The target is endoribonuclease YbeY from Bacillota.

Target sequence: MKTRIDIEGPDEVTALFSRPVKEVSESILARHETDDKDITVSFYLEFVDDEYMLEVNKTYRNMDKTTDVLSFPALNCKEGTIIYNKCDIDYENNELFLGDILIATSKIYSQAESYNHSPLRECVFLASHGLLHLLGYDHEDKRSEEVMLAIQEEVLKELNYER

Starting minibinder sequence: MEIRIERFSPRRRKLIRQLLKIVEQTGLDEEDPDFVELLEKVIEDPNNEDYVDEFVEYFEEHHPVFAFRLLRILRRLRRQ

Predicted complex (target, then binder):
């Protein structure tokens, strides 16, 4: 399985966080292979400000609150199984698009301070959380939340993004 | 509906195909010629705020479930 991760945002933010986000995301995707090993699996991630995040969250979730990460799945994945039809494949690029992730840049820094983590660790934690949502994980109950957290912590530990 | 996209960059073509897939899921491209014309204008010039605003409002009014996916695609098309 090949991967393509498109990351956009302010230059100073992408300069700091793009490589760590790609490393963590590639590790997660390697655990979630498709049946077709020649397909490229992709997603889009954007660092945004709180104003834009509020606008999107209000429109999408019907809430007037800021949030730290939002995911917009393009597929109906279920608990890490990538479920797709042949029409979901972009045959020009041999690419299967998972969806979009938005991360509020300010929340990276404020939550890193609150949790006594580096901003780098907080960023990859948020990115991994968003990606697991694109892969069909949720945290609506305690068991589901524990599964997501276990995957995130394992990947962050393996890549030395915890401490 | 067939929209000629061969002249656009590979990245822009991919984004347009994602947009057209959402339109196909809604069925709007076959039922409303004014919508089809608006869609073509948005694809040709995604930086025209009047066309994009009209398109977003139209889509939100008729198919709110898909509106969020369109907003993401439109944002990325404008950055091209």
């Amino acid at each position: 399985m090949k991967t393509r991760i498109d990351i956009e945002g302010p230059d100073e933010v992408t300069a700091l966080f793009s490589r760590p986000v790609k490393e963590v995301s590639e590790s997660i995707l390697a655990r979630h292979e498709t049946d077709d090993k020649d397909i490229t699996v992709s997603f889009y991630l954007e660092f945004v400000d709180d104003e834009y995040m509020l606008e999107v969250n209000k429109t999408y979730r019907n809430m007037d609150k800021t949030t730290d990460v939002l995911s917009f799945p393009a597929l109906n994945c279920k608990e890490g199984t990538i479920i797709y039809n042949k029409c979901d494949i972009d045959y020009e690029n041999n690419e299967l698009f998972l969806g979009d992730i938005l991360i509020a840049t300010s929340k990276i820094y404020s939550q890193a301070e609150s949790y006594n983590h580096s901003p780098l660790r907080e960023c990859v934690f948020l990115a991994s959380h968003g990606l697991l949502h694109l892969l069909g994980y949720d945290h609506e109950d305690k068991r589901s939340e524990e599964v997501m957290l276990a995957i995130q912590e394992e990947v962050l530990k393996e890549l030395n993004y915890e401490r | 509906m067939e929209i000629r996209i061969e002249r656009f960059s590979p990245r822009r073509r991919k984004l347009i195909r994602q947009l057209l897939k959402i339109v196909e899921q809604t069925g709007l491209d076959e039922e409303d010629p004014d919508f089809v014309e608006l869609l073509e204008k948005v694809i040709e010039d995604p930086n025209n705020e009047d066309y994009v605003d009209e398109f977003v409002e139209y889509f939100e009014e008729h198919h709110p479930v898909f509106a969020f996916r369109l907003l993401r695609i439109l944002r990325r098309l404008r950055r091209q």

All structures and binding outcomes described here are computed predictions, not measurements.

## Mutant F68V

What is the expected effect of F68V on binding?

Result: It is expected to diminish binding greatly. In the parent, Phe68 on binder helix 4 rests against the target's Tyr60 and Phe72. With valine there, the binder can no longer be placed reliably on the target. A short, branched side chain probably cannot span the aromatic surface that the ring covers. The starting design remains the parent.

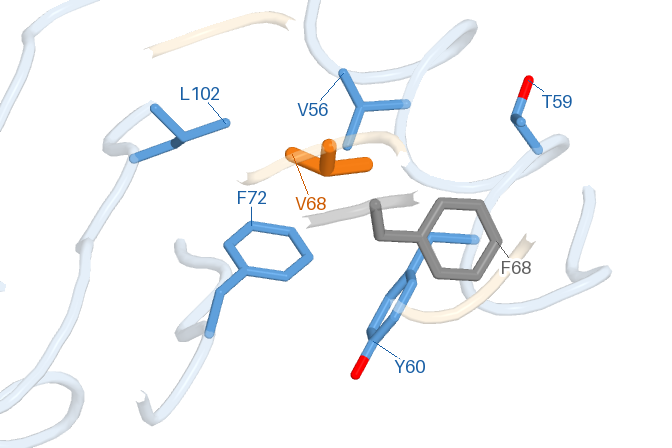
F68V, with the old side chain in gray, the new one in orange, and target residues including Tyr60 and Phe72 in blue. Here and below, any dashes link polar atoms that lie close in one sampled model; a bond that most other predictions lack is treated as absent in the text.

## Mutant K14Y

Does K14Y hurt binding to the target?

Result: No, it is predicted to be essentially neutral. Lys14, on binder helix 1, forms a salt bridge with the target's Glu95 but also lies near its positively charged Arg4. Tyrosine hydrogen-bonds to Glu95 instead and touches target Asp90. Meanwhile, binder Arg11 loses its bridge to target Glu8 and ends up near Arg4. The gains and losses appear to cancel, and Lys14 stays.

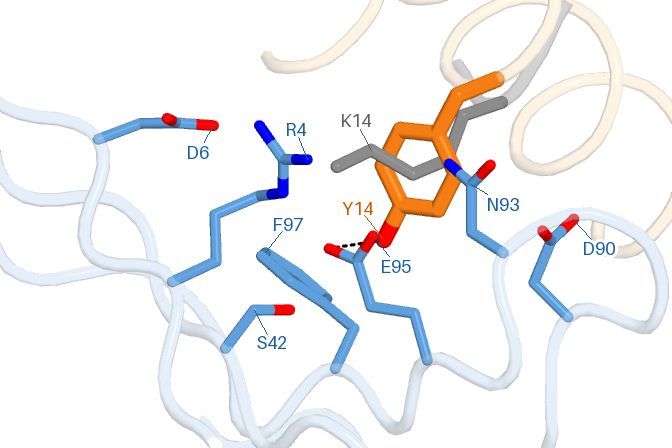
K14Y, shown with target residues including Arg4, Asp90 and Glu95.

## Mutant K14R

Would K14R be a step backward for this binder?

Result: No, it is predicted to be a step forward. Arginine keeps the salt bridge to target Glu95 and now lies directly against target Arg4, despite their like charges. Flat guanidinium groups can stack on one another, which may make arginine a better fit here than lysine. K14R is carried forward.

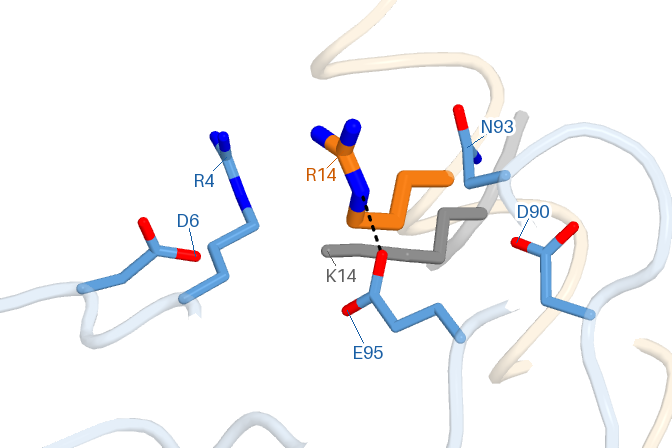
K14R, shown with target residues including Arg4, Asn93 and Glu95.

## Mutant Q18R

How does Q18R affect the thermodynamic favourability of binding?

Result: As computed, it is about the same. Gln18, on binder helix 1, leans on the target's Phe97. Arginine preserves that contact and adds a salt bridge to target Glu95, while binder Arg79 gains a hydrogen bond to target Tyr44. The new bridge may add little because Glu95 already pairs with binder Arg14. The parent is unchanged.

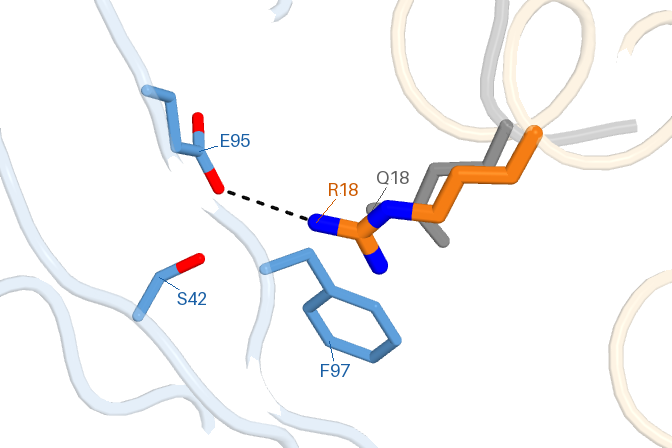
Q18R beside target residues Ser42, Glu95 and Phe97.

## Mutant R13Y

What happens to binding with R13Y?

Result: Predicted binding gets weaker. Arg13, on binder helix 1, makes a salt bridge with Glu92 in a target loop. Tyrosine touches and hydrogen-bonds to the same glutamate but carries no charge, and binder Arg14 also loses its bridge to target Glu95. A neutral hydrogen bond seems a poor exchange for charge pairing on this acidic stretch. Arg13 is retained.

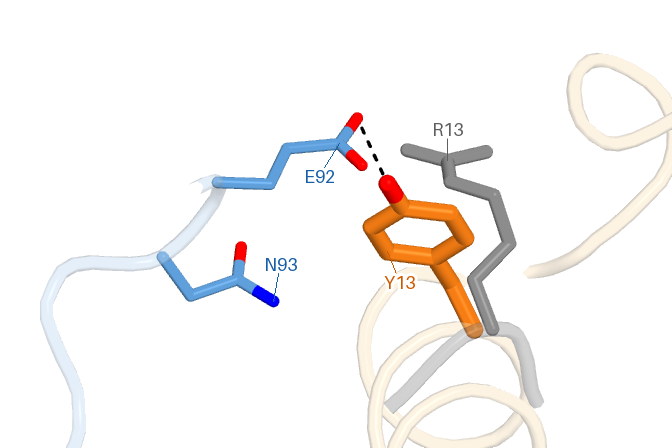
R13Y beside target residues Glu92 and Asn93.

## Mutant R75A

How does the R75A mutant bind compared with the parent?

Result: It is predicted to bind more weakly. Arg75, on binder helix 4, pairs with the target's Glu46 and lies against its Tyr52. Alanine makes no lasting contact with the target, and binder Arg72 also loses its close packing with target Asp100. Both the charge and the reach of arginine are likely to matter, and the parent keeps Arg75.

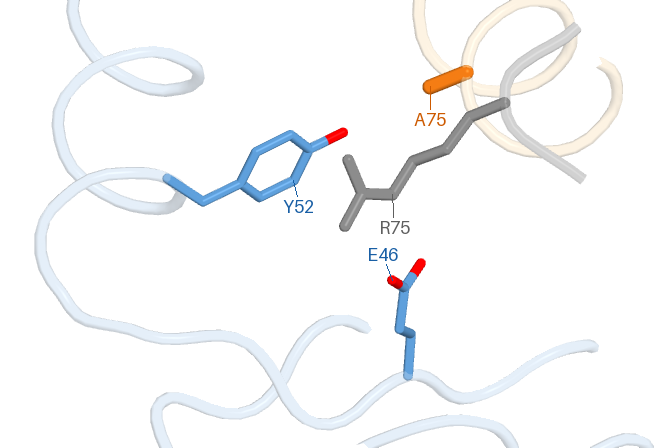
R75A beside target residues Glu46 and Tyr52.

## Mutant R72L

What effect is R72L expected to have on binding?

Result: It is expected to enhance binding. In the parent, Arg72 on binder helix 4 forms salt bridges with the target's Glu46 and Asp100, hydrogen-bonds to its Tyr52, and touches its Leu102. Leucine gives up the polar interactions, stays against Asp100 and Leu102, and adds contact with the target's Phe72.

Partly burying a charge means stripping water from it, a cost that salt bridges do not always repay. This site probably suits a hydrophobic side chain better, even with acids nearby. R72L joins the parent.

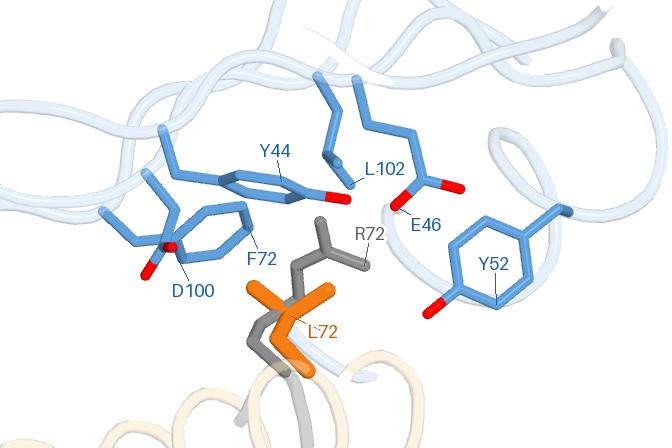
R72L among target residues including Glu46, Tyr52, Phe72, Asp100 and Leu102.

## Mutant A67K

Does binding suffer with A67K?

Result: No, the predicted effect is essentially neutral. Position 67 is on binder helix 4, but neither alanine nor lysine engages the target consistently. Binder Arg76 trades a salt bridge with target Asp6 for one with Asp100. An extra positive charge with no partner apparently offers little, and Ala67 stays.

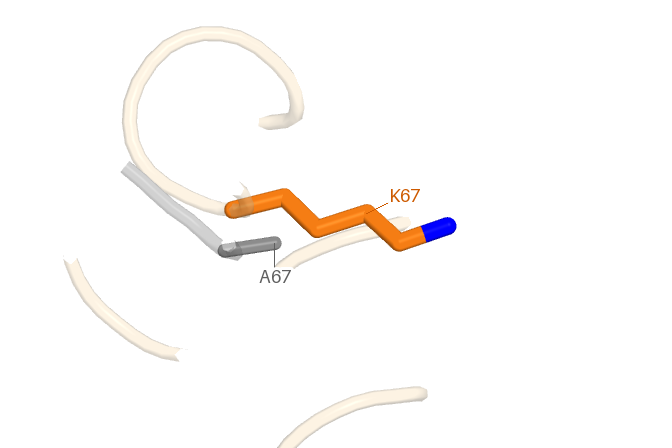
A67K, with no target residue near enough to be drawn.

## Mutant R76A

Would R76A set this binder back?

Result: Yes, predicted binding worsens sharply. Arg76, on binder helix 4, forms a salt bridge with the target's Asp6 and rests on its Tyr44. The alanine mutant yields no dependable bound arrangement, so its contacts cannot be compared. The size of the loss suggests that this arginine anchors the helix to the target's strands. It remains in the parent.

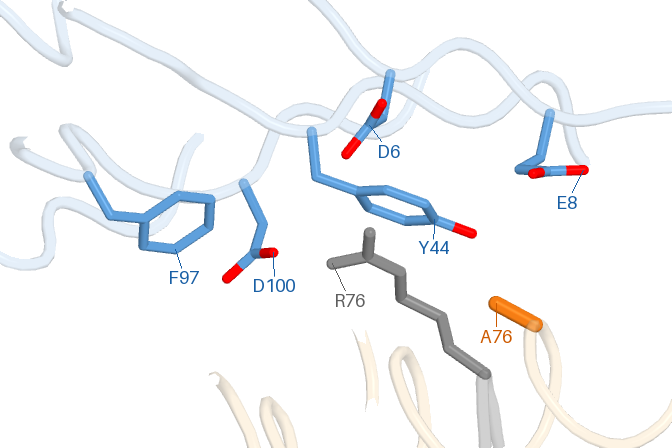
R76A, shown with target residues including Asp6, Glu8 and Tyr44.

## Mutant K21I

How is the favourability of binding affected by K21I?

Result: It is predicted to go up. Lys21, on binder helix 1, makes a salt bridge with target Asp88 and a hydrogen bond to the backbone of target Cys87. Isoleucine loses both but fits against the target's Asp88 and Asp90. Binder Gln25 gains a hydrogen bond to Asp88, while binder Leu72 loses touch with target Leu102.

The gain may come from closer packing, with Gln25 taking over as the polar partner of Asp88. K21I is carried forward.

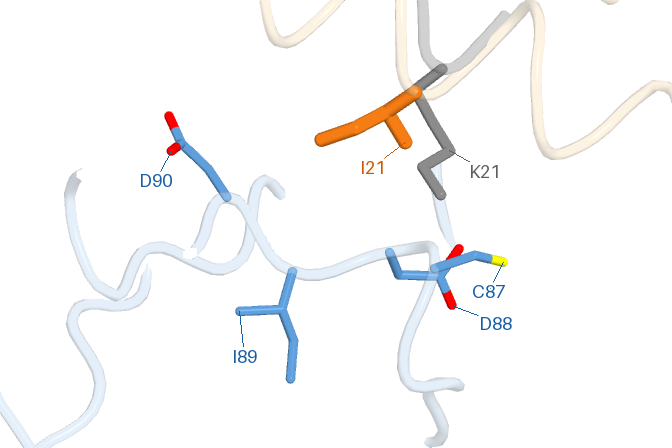
K21I beside target residues Cys87, Asp88, Ile89 and Asp90.

## Mutant R75F

What happens to binding if R75F is introduced?

Result: Binding is predicted to get much weaker. Phenylalanine keeps this helix 4 position in contact with target Tyr52 but cannot pair with target Glu46. The losses extend along the binder helix: Arg76 loses its bridge to target Asp6, and Arg79 loses its bridge to target Glu8 and its hydrogen bond to target Tyr44.

Together with R75A, this suggests that the position needs its charge. The bulky ring may do further harm by unsettling the neighbouring arginines. The parent keeps Arg75.

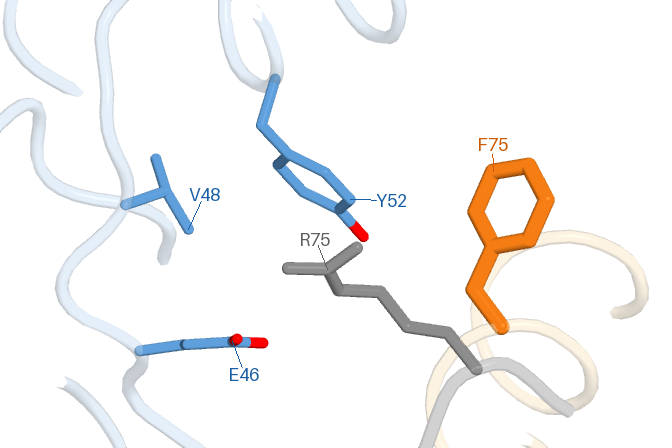
R75F beside target residues Glu46, Val48 and Tyr52.

## Mutant R17K

How does binding of the R17K mutant compare with that of the parent?

Result: It is modelled to bind about as well as the parent. Arg17, on binder helix 1, lies against the target's Asp90 and Glu92 and forms salt bridges with both. Lysine still touches Asp90 and pairs with Glu92, so the bridge to Asp90 appears dispensable. The substitution is not carried forward.

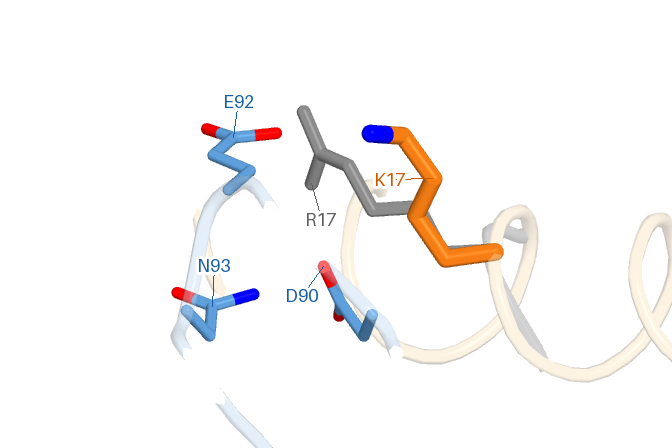
R17K beside target residues Asp90, Glu92 and Asn93.

## Mutant F68Y

What is F68Y expected to do to binding?

Result: It is expected to have little or no effect. In the parent, Phe68 on binder helix 4 contacts the target's Val56, Tyr60 and Phe72. Tyrosine loses Val56 but keeps both aromatic partners. Set beside F68V, this suggests that the large ring is what counts, with the hydroxyl bringing no net benefit. Phe68 stays.

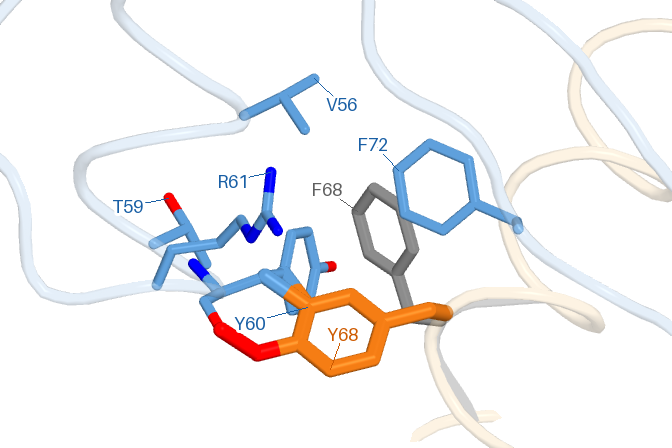
F68Y, shown with target residues including Val56, Tyr60 and Phe72.

## Mutant R17N/Q18R/H63P

Does R17N/Q18R/H63P hurt binding to the target?

Result: No, it is predicted to help a great deal. On binder helix 1, Asn17 replaces arginine's salt bridges to target Asp90 and Glu92 with hydrogen bonds. Arg18 keeps glutamine's contact with target Phe97 and adds salt bridges to target Asp6 and Glu95. Position 63, in a binder loop, has no persistent target contact as either histidine or proline. Elsewhere, binder Gln25 gains a hydrogen bond to the backbone of target Ala74, and binder Leu72 regains contact with target Leu102.

Moving the positive charge from position 17 to 18 may seat the helix better, and proline may stiffen the loop. No single substitution can be credited, and Q18R alone is about neutral in an earlier parent. All three are carried forward.

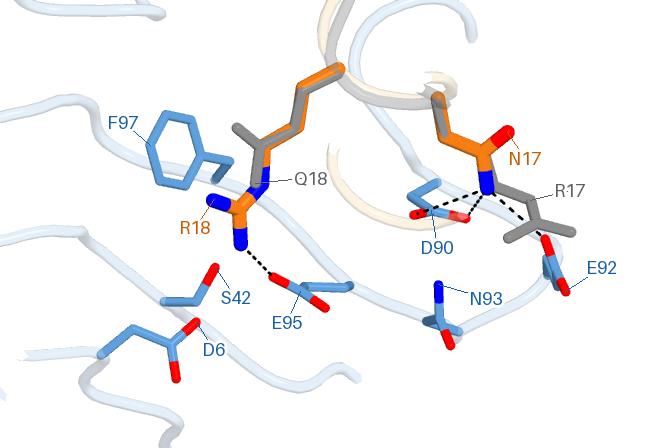
R17N and Q18R among target residues including Asp6, Asp90, Glu92, Glu95 and Phe97.

## Mutant N17I/D53A/V65L

Would N17I/D53A/V65L be a step backward?

Result: Yes, predicted binding worsens. On binder helix 1, Ile17 touches the target's Asp90 and Glu92 but cannot hydrogen-bond to them as asparagine does. Position 53, on binder helix 3, has no regular target contact before or after, and Leu65 on helix 4 meets target Phe72 as valine does. The binder also loses the Arg18 bridge to target Asp6, the Gln25 bond to target Ala74 and the Leu72 contact with target Leu102.

Losing a polar side chain at position 17 is a plausible cause, but the effects of the three substitutions cannot be separated. None is kept.

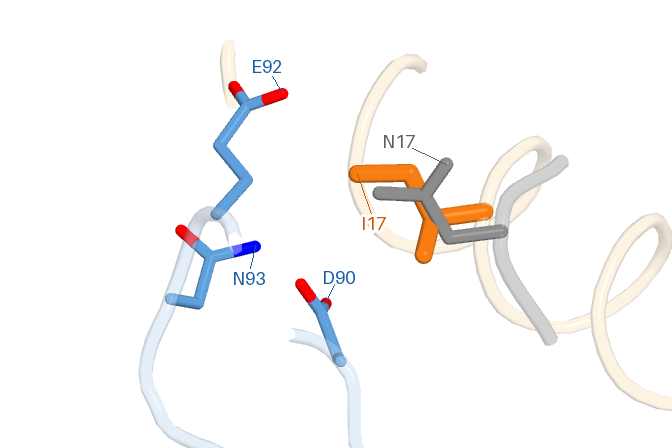
N17I beside target residues Asp90, Glu92 and Asn93.

## The final design

The best design overall is K14R/R17N/Q18R/K21I/H63P/R72L. It is predicted to bind far better than the starting minibinder, and its interface is modelled with confidence.

Final sequence: MEIRIERFSPRRRRLINRLLIIVEQTGLDEEDPDFVELLEKVIEDPNNEDYVDEFVEYFEEHPPVFAFRLLLILRRLRRQ

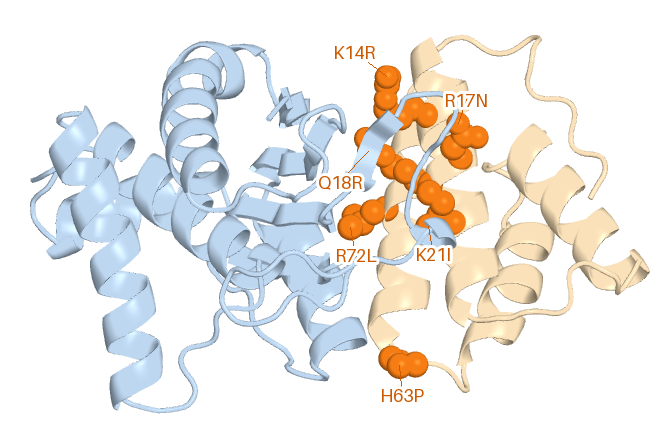
The final complex, with the target in pale blue, the binder in pale orange, and side chains that differ from the start as orange spheres.

## What this target wants from a binder

The predictions favour an interface carried by binder helices 1 and 4. On helix 4, they favour an aromatic ring at position 68, either phenylalanine or tyrosine, against the target's Tyr60 and Phe72, and leucine over arginine at position 72. Arginines at 75 and 76 each combine a salt bridge to the target's acidic strands with contact on a target tyrosine. Binder Arg79 joins this network, though it is not itself varied.

On helix 1, the predictions favour arginine at 13 and 14, facing target Glu92 and Glu95, and isoleucine at 21, against target Asp88 and Asp90. Position 17 accepts polar side chains that donate hydrogen bonds. The best combination has Asn17 together with Arg18 and the loop residue Pro63.

The changes to avoid, as modelled, are small side chains at 68, 75 or 76, uncharged aromatic rings in place of Arg13 or Arg75, and possibly a hydrophobic residue at 17. Although the target's face is rich in acids, simply adding positive charge brings no predicted gain, and at binder positions 21 and 72 hydrophobic packing is favoured over salt bridges.